# Designing a minibinder for an Ectothiorhodospira response regulatory domain

The starting design is a 77-residue minibinder that lays its first strand alongside a strand of its target, a response regulatory domain-containing protein from Ectothiorhodospira. All structures and binding outcomes here are computed predictions, not measurements.

Target: MPTSRHPILTEEELDFLGCMPEESPPKADCLSSAASQLDRWALIVEDDPLIRSELASAISRQGILCWHACQLGEVRRRMDDETPPSIVFLDLRLPDGNGMELLKDSRFQRWKQFHGVQVVVITGHGTVALAEEAVGQGALAFLNKPVSLRKIKAVTREGLSRRDAELGVELGKDACS

Starting design: MSLLLSFRLSEGEQMIIEIETKNGKEVLKVSRIREEDGKRKVEEYRKSVDEEVKEYFESLLGMGAEEVFEKVLKFLQ

Co-folded model of the target and the binder:
Amino acid sequence: MPTSRHPILTEEELDFLGCMPEESPPKADCLSSAASQLDRWALIVEDDPLIRSELASAISRQGILCWHACQLGEVRRRMDDETPPSIVFLDLRLPDGNGMELLKDSRFQRWKQFHGVQVVVITGHGTVALAEEAVGQGALAFLNKPVSLRKIKAVTREGLSRRDAELGVELGKDACS
Amino acid sequence: MSLLLSFRLSEGEQMIIEIETKNGKEVLKVSRIREEDGKRKVEEYRKSVDEEVKEYFESLLGMGAEEVFEKVLKFLQ
Repeated sequence: MPTSRHPILTEEELDFLGCMPEESPPKADCLSSAASQLDRWALIVEDDPLIRSELASAISRQGILCWHACQLGEVRRRMDDETPPSIVFLDLRLPDGNGMELLKDSRFQRWKQFHGVQVVVITGHGTVALAEEAVGQGALAFLNKPVSLRKIKAVTREGLSRRDAELGVELGKDACS
Repeated sequence: MSLLLSFRLSEGEQMIIEIETKNGKEVLKVSRIREEDGKRKVEEYRKSVDEEVKEYFESLLGMGAEEVFEKVLKFLQ
């Protein structure tokens, strides 16, 4: 498949896209409770830089930190080393495989089961069968491209609300959850 | 297919919203899919696309999945 495969974007490119935090994402085993309660972050899994930029802009306007991965391998590596995201925006067609494989991955399922990670599939190659399968594997929503900024904002808000409910956490009620 | 979205209503239950084109005419199709006793159950609703349907769909922009589900079911009934 000859579509452009980019390795990890440079720090300058990430900064230009608004996807770089001021510091690197914390390691999962070193993340403080305060960071997991106060800093909500989104993982954008998308190899098209324009679509990543549009998603990051819509999400970051809601005060949510964004990181991105351009391929499945980056996500798999991060599952070993980083605090789980609050919400994942996932394209199914990626340079190194099908994003549906990630939804079925046992480590990713543990992210959803034990950390309340919410998944929104956004793809340009959607079918009803894929939509049914993705949601059946636990995705919150399946959206066919193009997707309006309003819908991205709404699904982000819904995802974070569901995560809080699944973890038994409401903003301002549970100081140490 | 010109529109496709799906969202999870509850564990084992989802709604799929699409616009189908049949013989040059657009039809809004809403499917509620759930699992009962290990069997897949599907309810389908269809409505021709006109100005009322277009206005209704625009009103769904910016709503969460559960709110969209409840409103779509009421609109189709």

Residues numbered above 100 belong to the target, and the rest to the binder. Binder L4, S6 and R8 form backbone hydrogen bonds with target N144, F142 and L140, respectively. Binder Q14, I16, I33 and R40 meet the target helix bearing V128, E132 and V135, while the binder's helical region lies near R150 and E158.

## Trial 1: L4->E + E18->D

Q: Is L4->E + E18->D a predicted improvement over the starting design?

A: No, it is a large step backward, with no reliable pose. L4 had rested against the target's G126, T127, V128, A131 and F142, while E18 only grazed V128. A charge in that largely nonpolar patch is probably costly, though the replacements are not tested separately.

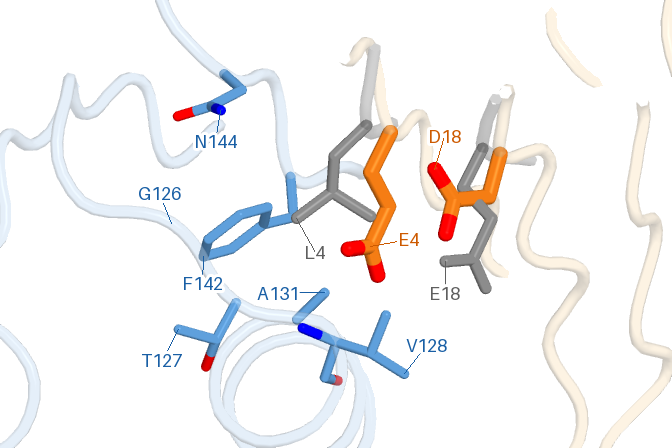
L4->E + E18->D overlaid on the earlier pose near target V128 and F142, with old side chains gray, new ones orange and target residues blue. Here and below, any dashes link polar atoms that lie close in one sampled model; only those that persist from model to model count as bonds in the text.

## Trial 2: L4->W + S6->D

Q: Does L4->W + S6->D improve predicted binding?

A: No, it declines sharply, and the binder's placement becomes uncertain. Both positions sit in the strand that pairs with the target. Tryptophan may crowd the leucine's site, and aspartate brings charge near target F142; either could be responsible.

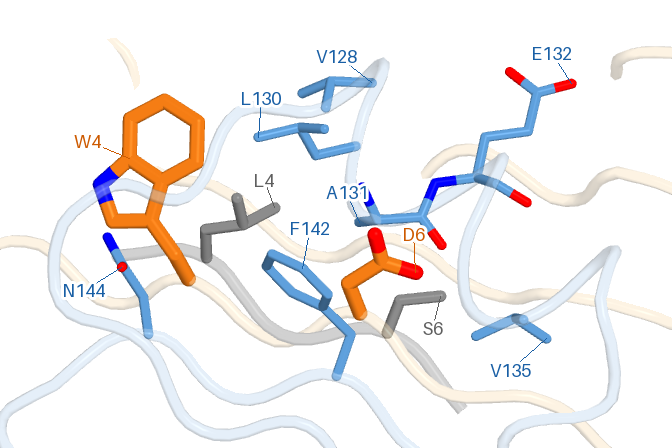
L4->W + S6->D overlaid on the earlier pose near target A131, V135 and F142.

## Trial 3: L61->Q

Q: Is the L61->Q variant expected to hold the target more tightly?

A: Seemingly yes, and it becomes the best design so far. In the binder's first helix, leucine only brushed target S148 and R150. Glutamine hydrogen-bonds to S148, lies against R150 and makes a backbone hydrogen bond with K151, so its amide appears to suit this polar spot. Elsewhere, binder R8 gains a salt bridge with target E166.

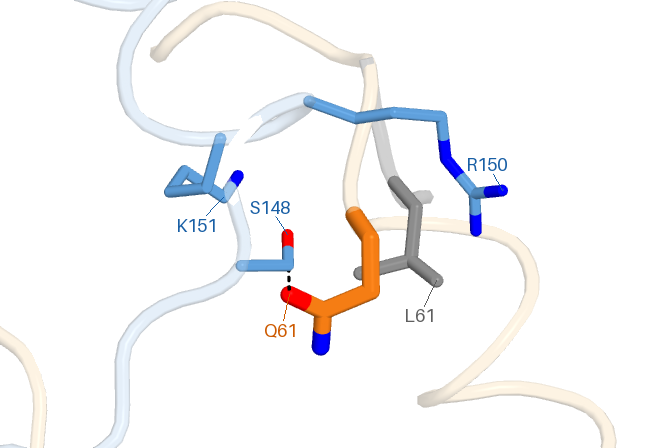
L61->Q beside target S148, R150 and K151.

## Trial 4: I33->T

Q: Weaker or stronger in the prediction: the binder with I33->T?

A: Much weaker, with no dependable pose. I33, on the third strand, had leaned on target E132. Smaller, more polar threonine may cover it less well or unsettle the binder's sheet, but one contact hardly explains so large a loss.

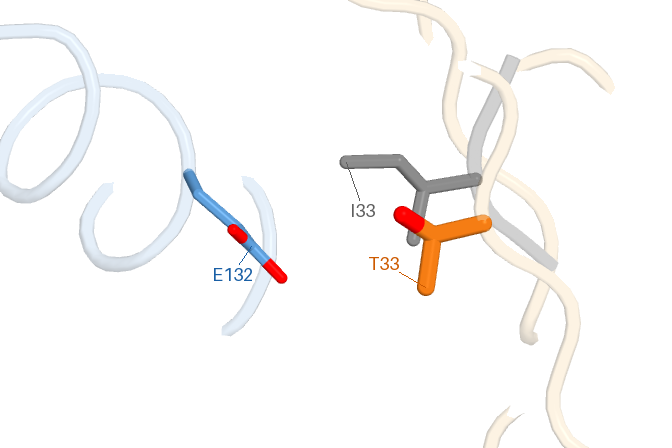
I33->T overlaid on the earlier pose beside target E132.

## Trial 5: L4->V + F7->L

Q: Is L4->V + F7->L a predicted improvement over the best design so far?

A: No, it is a major setback, and no trustworthy pose emerges. Valine may be too short to fill L4's site by target V128 and F142. F7 had rested on A141 and shrinks too, so this trial cannot apportion the loss.

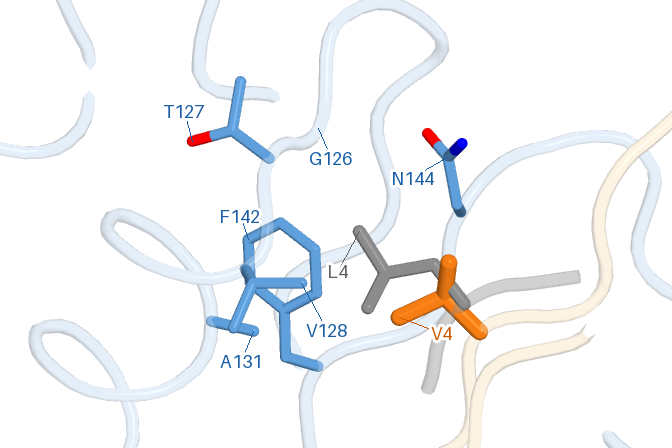
L4->V overlaid on the earlier pose near target V128, F142 and N144.

## Trial 6: F7->K

Q: Does F7->K improve computed binding?

A: No, it falls steeply, leaving the pose unresolved. Lysine replaces the ring that covered target A141. Its charge is probably unwelcome against this nonpolar stretch of strand.

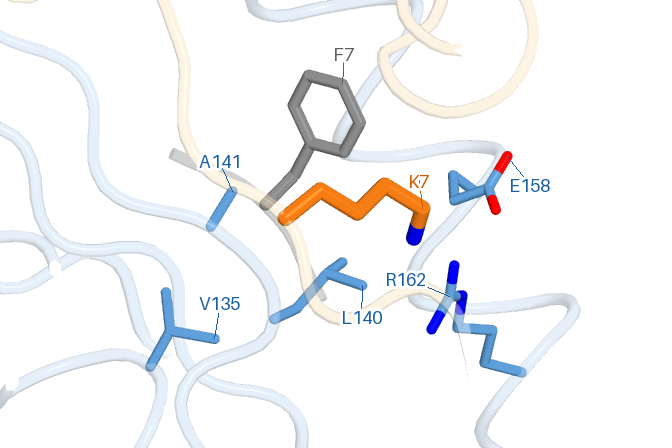
F7->K overlaid on the earlier pose near target L140 and A141.

## Trial 7: Q61->L + G64->S

Q: Is Q61->L + G64->S predicted to tighten the grip?

A: Seemingly not; it loosens greatly. Leucine still touches target R150 but gives up the hydrogen bonds with S148 and K151, and binder R8 loses its salt bridge. Loop position 64 skims target E158 either way. Undoing trial 3 probably accounts for part of the loss, though serine may contribute.

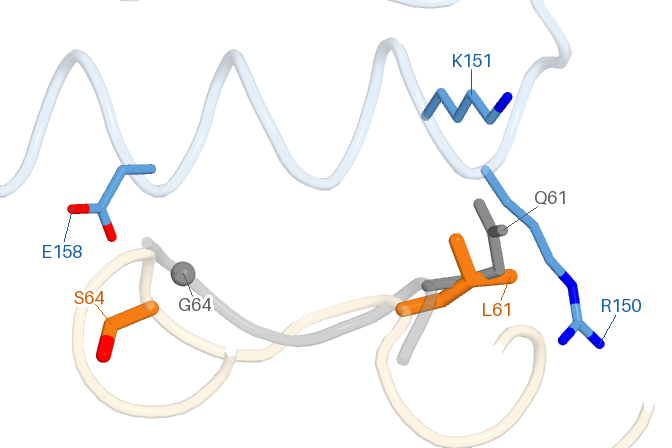
Q61->L + G64->S near target R150, K151 and E158, with the old binder overlaid on the new pose.

## Trial 8: L5->M + A65->N

Q: Weaker or stronger, as modelled: the binder with L5->M + A65->N?

A: Stronger, and both replacements join Q61 in the best design so far. On the second helix, N65 settles against target E158, which alanine scarcely reached. M5 touches target L143 more lightly than leucine did. A polar amide beside glutamate is a plausible benefit, but neither replacement is isolated.

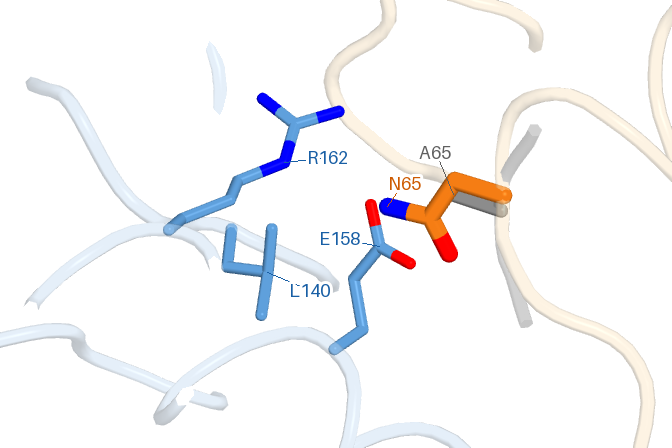
A65->N beside target L140, E158 and R162.

## Trial 9: Q61->N + N65->L

Q: Is Q61->N + N65->L a predicted improvement?

A: No, it is a step backward. The shorter N61 loses the hydrogen bond to target S148, suggesting that reach matters as well as polarity. L65 keeps contact with E158 and adds L140. The first strand also shifts its contacts, with binder L3 engaging as L4 loses G126, T127 and V128, so the cause is unclear.

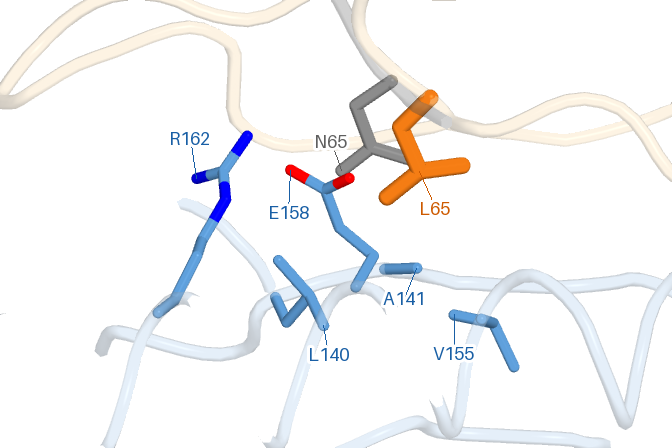
N65->L near target L140, E158 and R162.

## Trial 10: I33->K + Q61->S

Q: Does I33->K + Q61->S improve predicted binding?

A: No, it declines. K33 keeps the packing on target E132 and adds a salt bridge, while S61 stays against R150 but lacks glutamine's hydrogen bond to S148. Losing that bond may outweigh the new charge pair, or lysine may itself be a poor substitute.

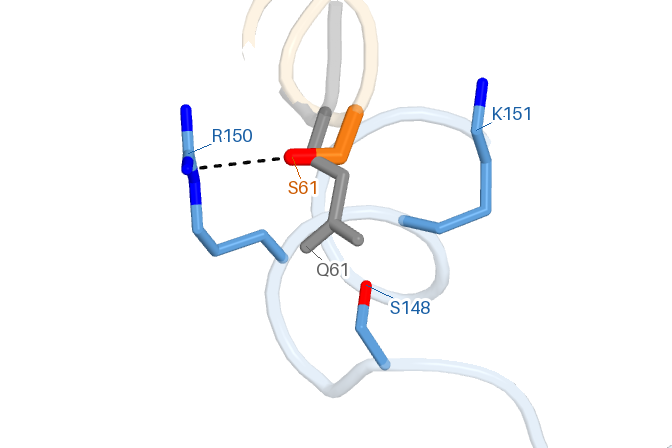
Q61->S beside target S148, R150 and K151.

## Trial 11: F7->L + E18->R

Q: Is F7->L + E18->R expected to hold the target more tightly?

A: Seemingly yes, by a wide margin, and both are carried forward. On the second strand, R18 lies against target V128, which glutamate only grazed; it also removes a negative charge from a sheet facing E132. L7 trades packing on A141 for light contact with V135, L140, A141 and L143. The credit cannot be divided, but leucine's acceptance here casts suspicion on L4->V in trial 5.

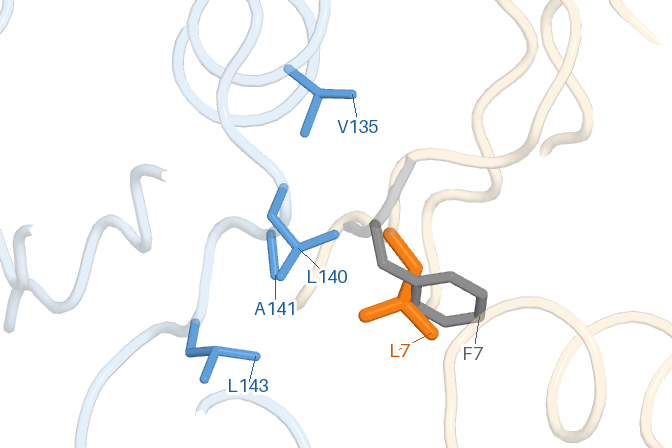
F7->L near target V135, L140, A141 and L143.

## Trial 12: S6->L + G62->F

Q: Weaker or stronger in the prediction: the binder with S6->L + G62->F?

A: Far weaker, with no credible pose. S6 had fitted against target A131 while pairing with F142, and loop residue G62 skirted R150, A154 and R157. Added bulk at either site could push the partners apart.

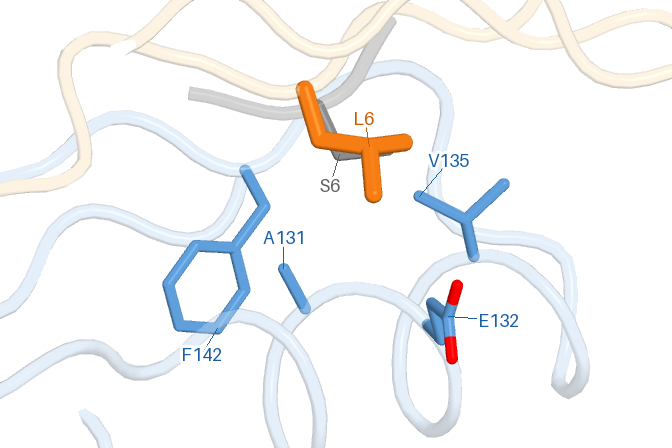
S6->L near target A131, V135 and F142.

## Trial 13: R8->K + G64->S

Q: Is R8->K + G64->S a predicted improvement over the best design so far?

A: No, it is on par and is not kept. K8 loses arginine's hydrogen bonds to target Q118 and G138 but retains the packing on V135, A139 and L140 and the backbone bonds, which may matter more. S64 again just brushes E158, and its apparent tolerance points toward Q61->L as the problem in trial 7.

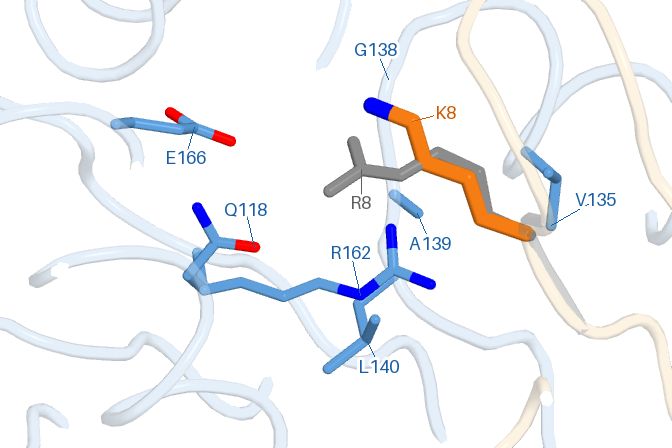
R8->K near target Q118, V135, G138 and L140.

## Trial 14: S6->W

Q: Does S6->W improve computed binding?

A: No, it drops sharply, and no reliable pose remains. This single replacement shows that position 6 is sensitive. Serine sits between target A131 and F142, where an indole ring probably cannot fit without disrupting the strand pairing.

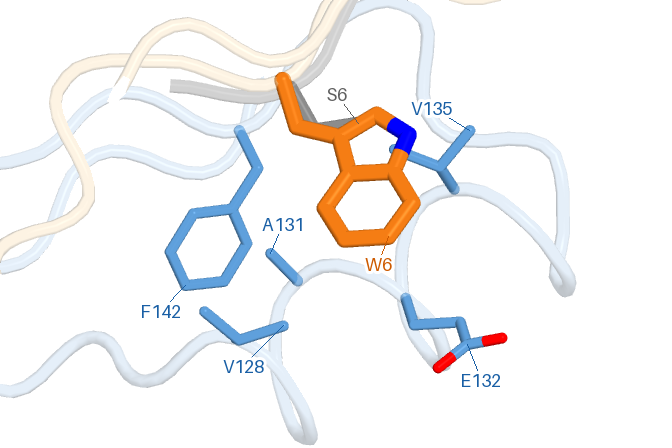
S6->W near target A131, V135 and F142.

## Trial 15: R8->K + S10->N

Q: Is R8->K + S10->N predicted to tighten the grip?

A: Seemingly not; it stays similar, and neither is retained. K8 again preserves the backbone bonds and the packing on target V135 and L140. S10 had only a glancing contact with R162 and N10 has no persistent one, so that position seems peripheral.

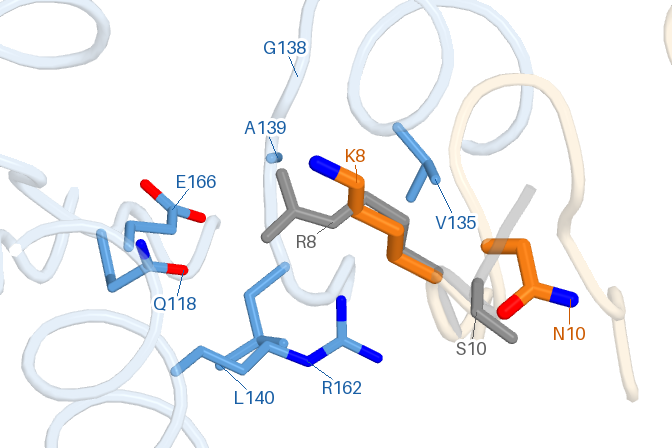
R8->K + S10->N near target V135, L140 and R162.

## Trial 16: L7->M + R40->E

Q: Weaker or stronger, as modelled: the binder with L7->M + R40->E?

A: Much weaker, with the pose left in doubt. R40, on the fourth strand, had formed a salt bridge with target E132, and glutamate would turn attraction into repulsion. That seems the likelier cause, although methionine also replaces a leucine lightly touching the target strand.

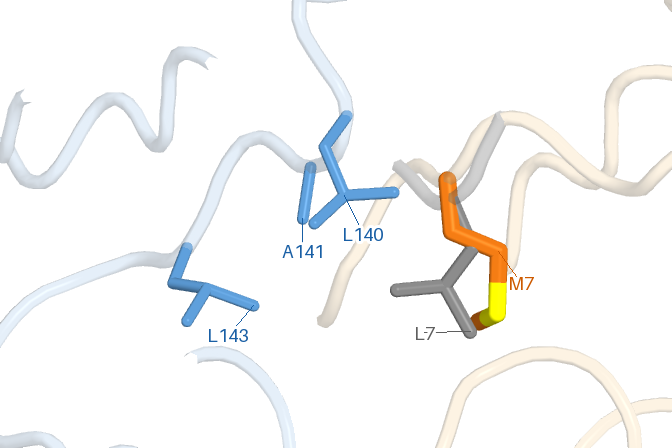
L7->M near target L140, A141 and L143.

## Trial 17: I16->L

Q: Is I16->L a predicted improvement?

A: No, it is on par, so isoleucine stays. Both isomers rest on target V128 and E132, and binder L4 picks up contact with A131. This second-strand site apparently accepts either branching pattern.

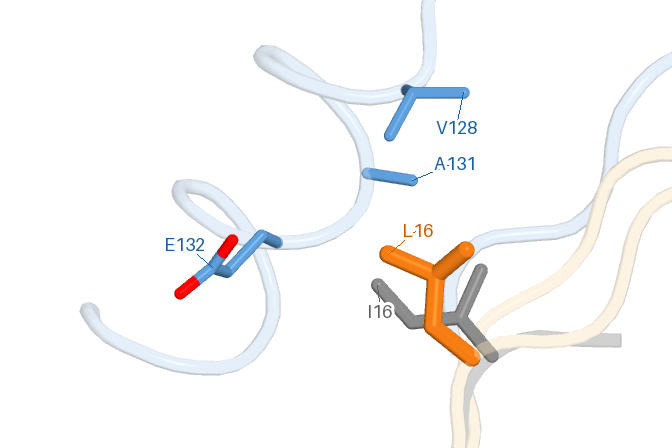
I16->L beside target V128, A131 and E132.

## Trial 18: L7->M + E66->A

Q: Does L7->M + E66->A improve predicted binding?

A: No, it declines. M7 loses leucine's light touch on target L143, and A66, in the second helix, loses glutamate's faint contact with R162. Poorer packing or lost charge attraction could contribute, but such small contacts do not settle it. M7 is compatible with a pose here, which adds suspicion to R40->E in trial 16.

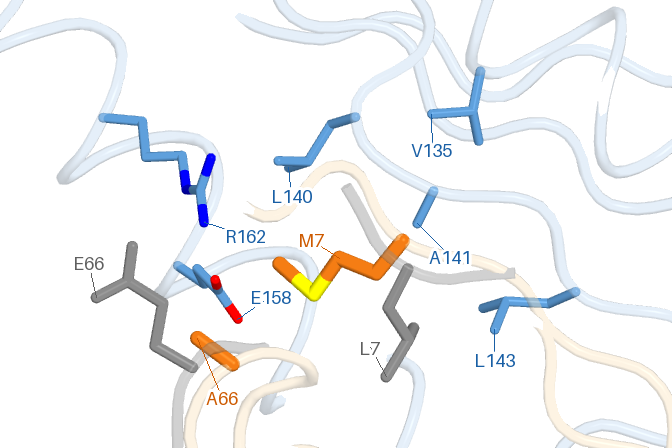
L7->M + E66->A near target A141, L143 and R162.

## The final design and what the target wants

The overall best comes from trial 11 and carries L5->M + F7->L + E18->R + L61->Q + A65->N. It is predicted to bind far better than the start, with a confidently modelled interface.

Final design: MSLLMSLRLSEGEQMIIRIETKNGKEVLKVSRIREEDGKRKVEEYRKSVDEEVKEYFESLQGMGNEEVFEKVLKFLQ

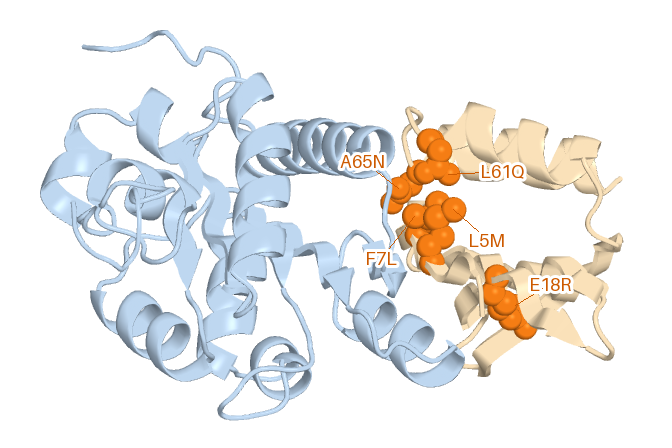
The final complex, with the target pale blue, the binder pale orange and side chains that differ from the start as orange spheres.

The predictions favor a first strand paired with target L140, F142 and N144, with leucine at binder position 4, small serine at 6 and nonpolar leucine at 7. Position 8 appears to accept arginine or lysine. Against the target's V128 and E132, they favor isoleucine or leucine at 16, isoleucine at 33 and a positive R40.

On the helical side, they favor glutamine at 61, long and polar enough to bond with target S148. N65, which in the final model hydrogen-bonds to the backbone of target L140, belongs to the preferred combination along with M5 and R18, though none of the three is tested alone.

The clearest things to avoid are bulk at 6, lysine at 7 and threonine at 33. Paired replacements also argue, less directly, against changing the size or charge of L4, shortening Q61 or placing an acid opposite target E132.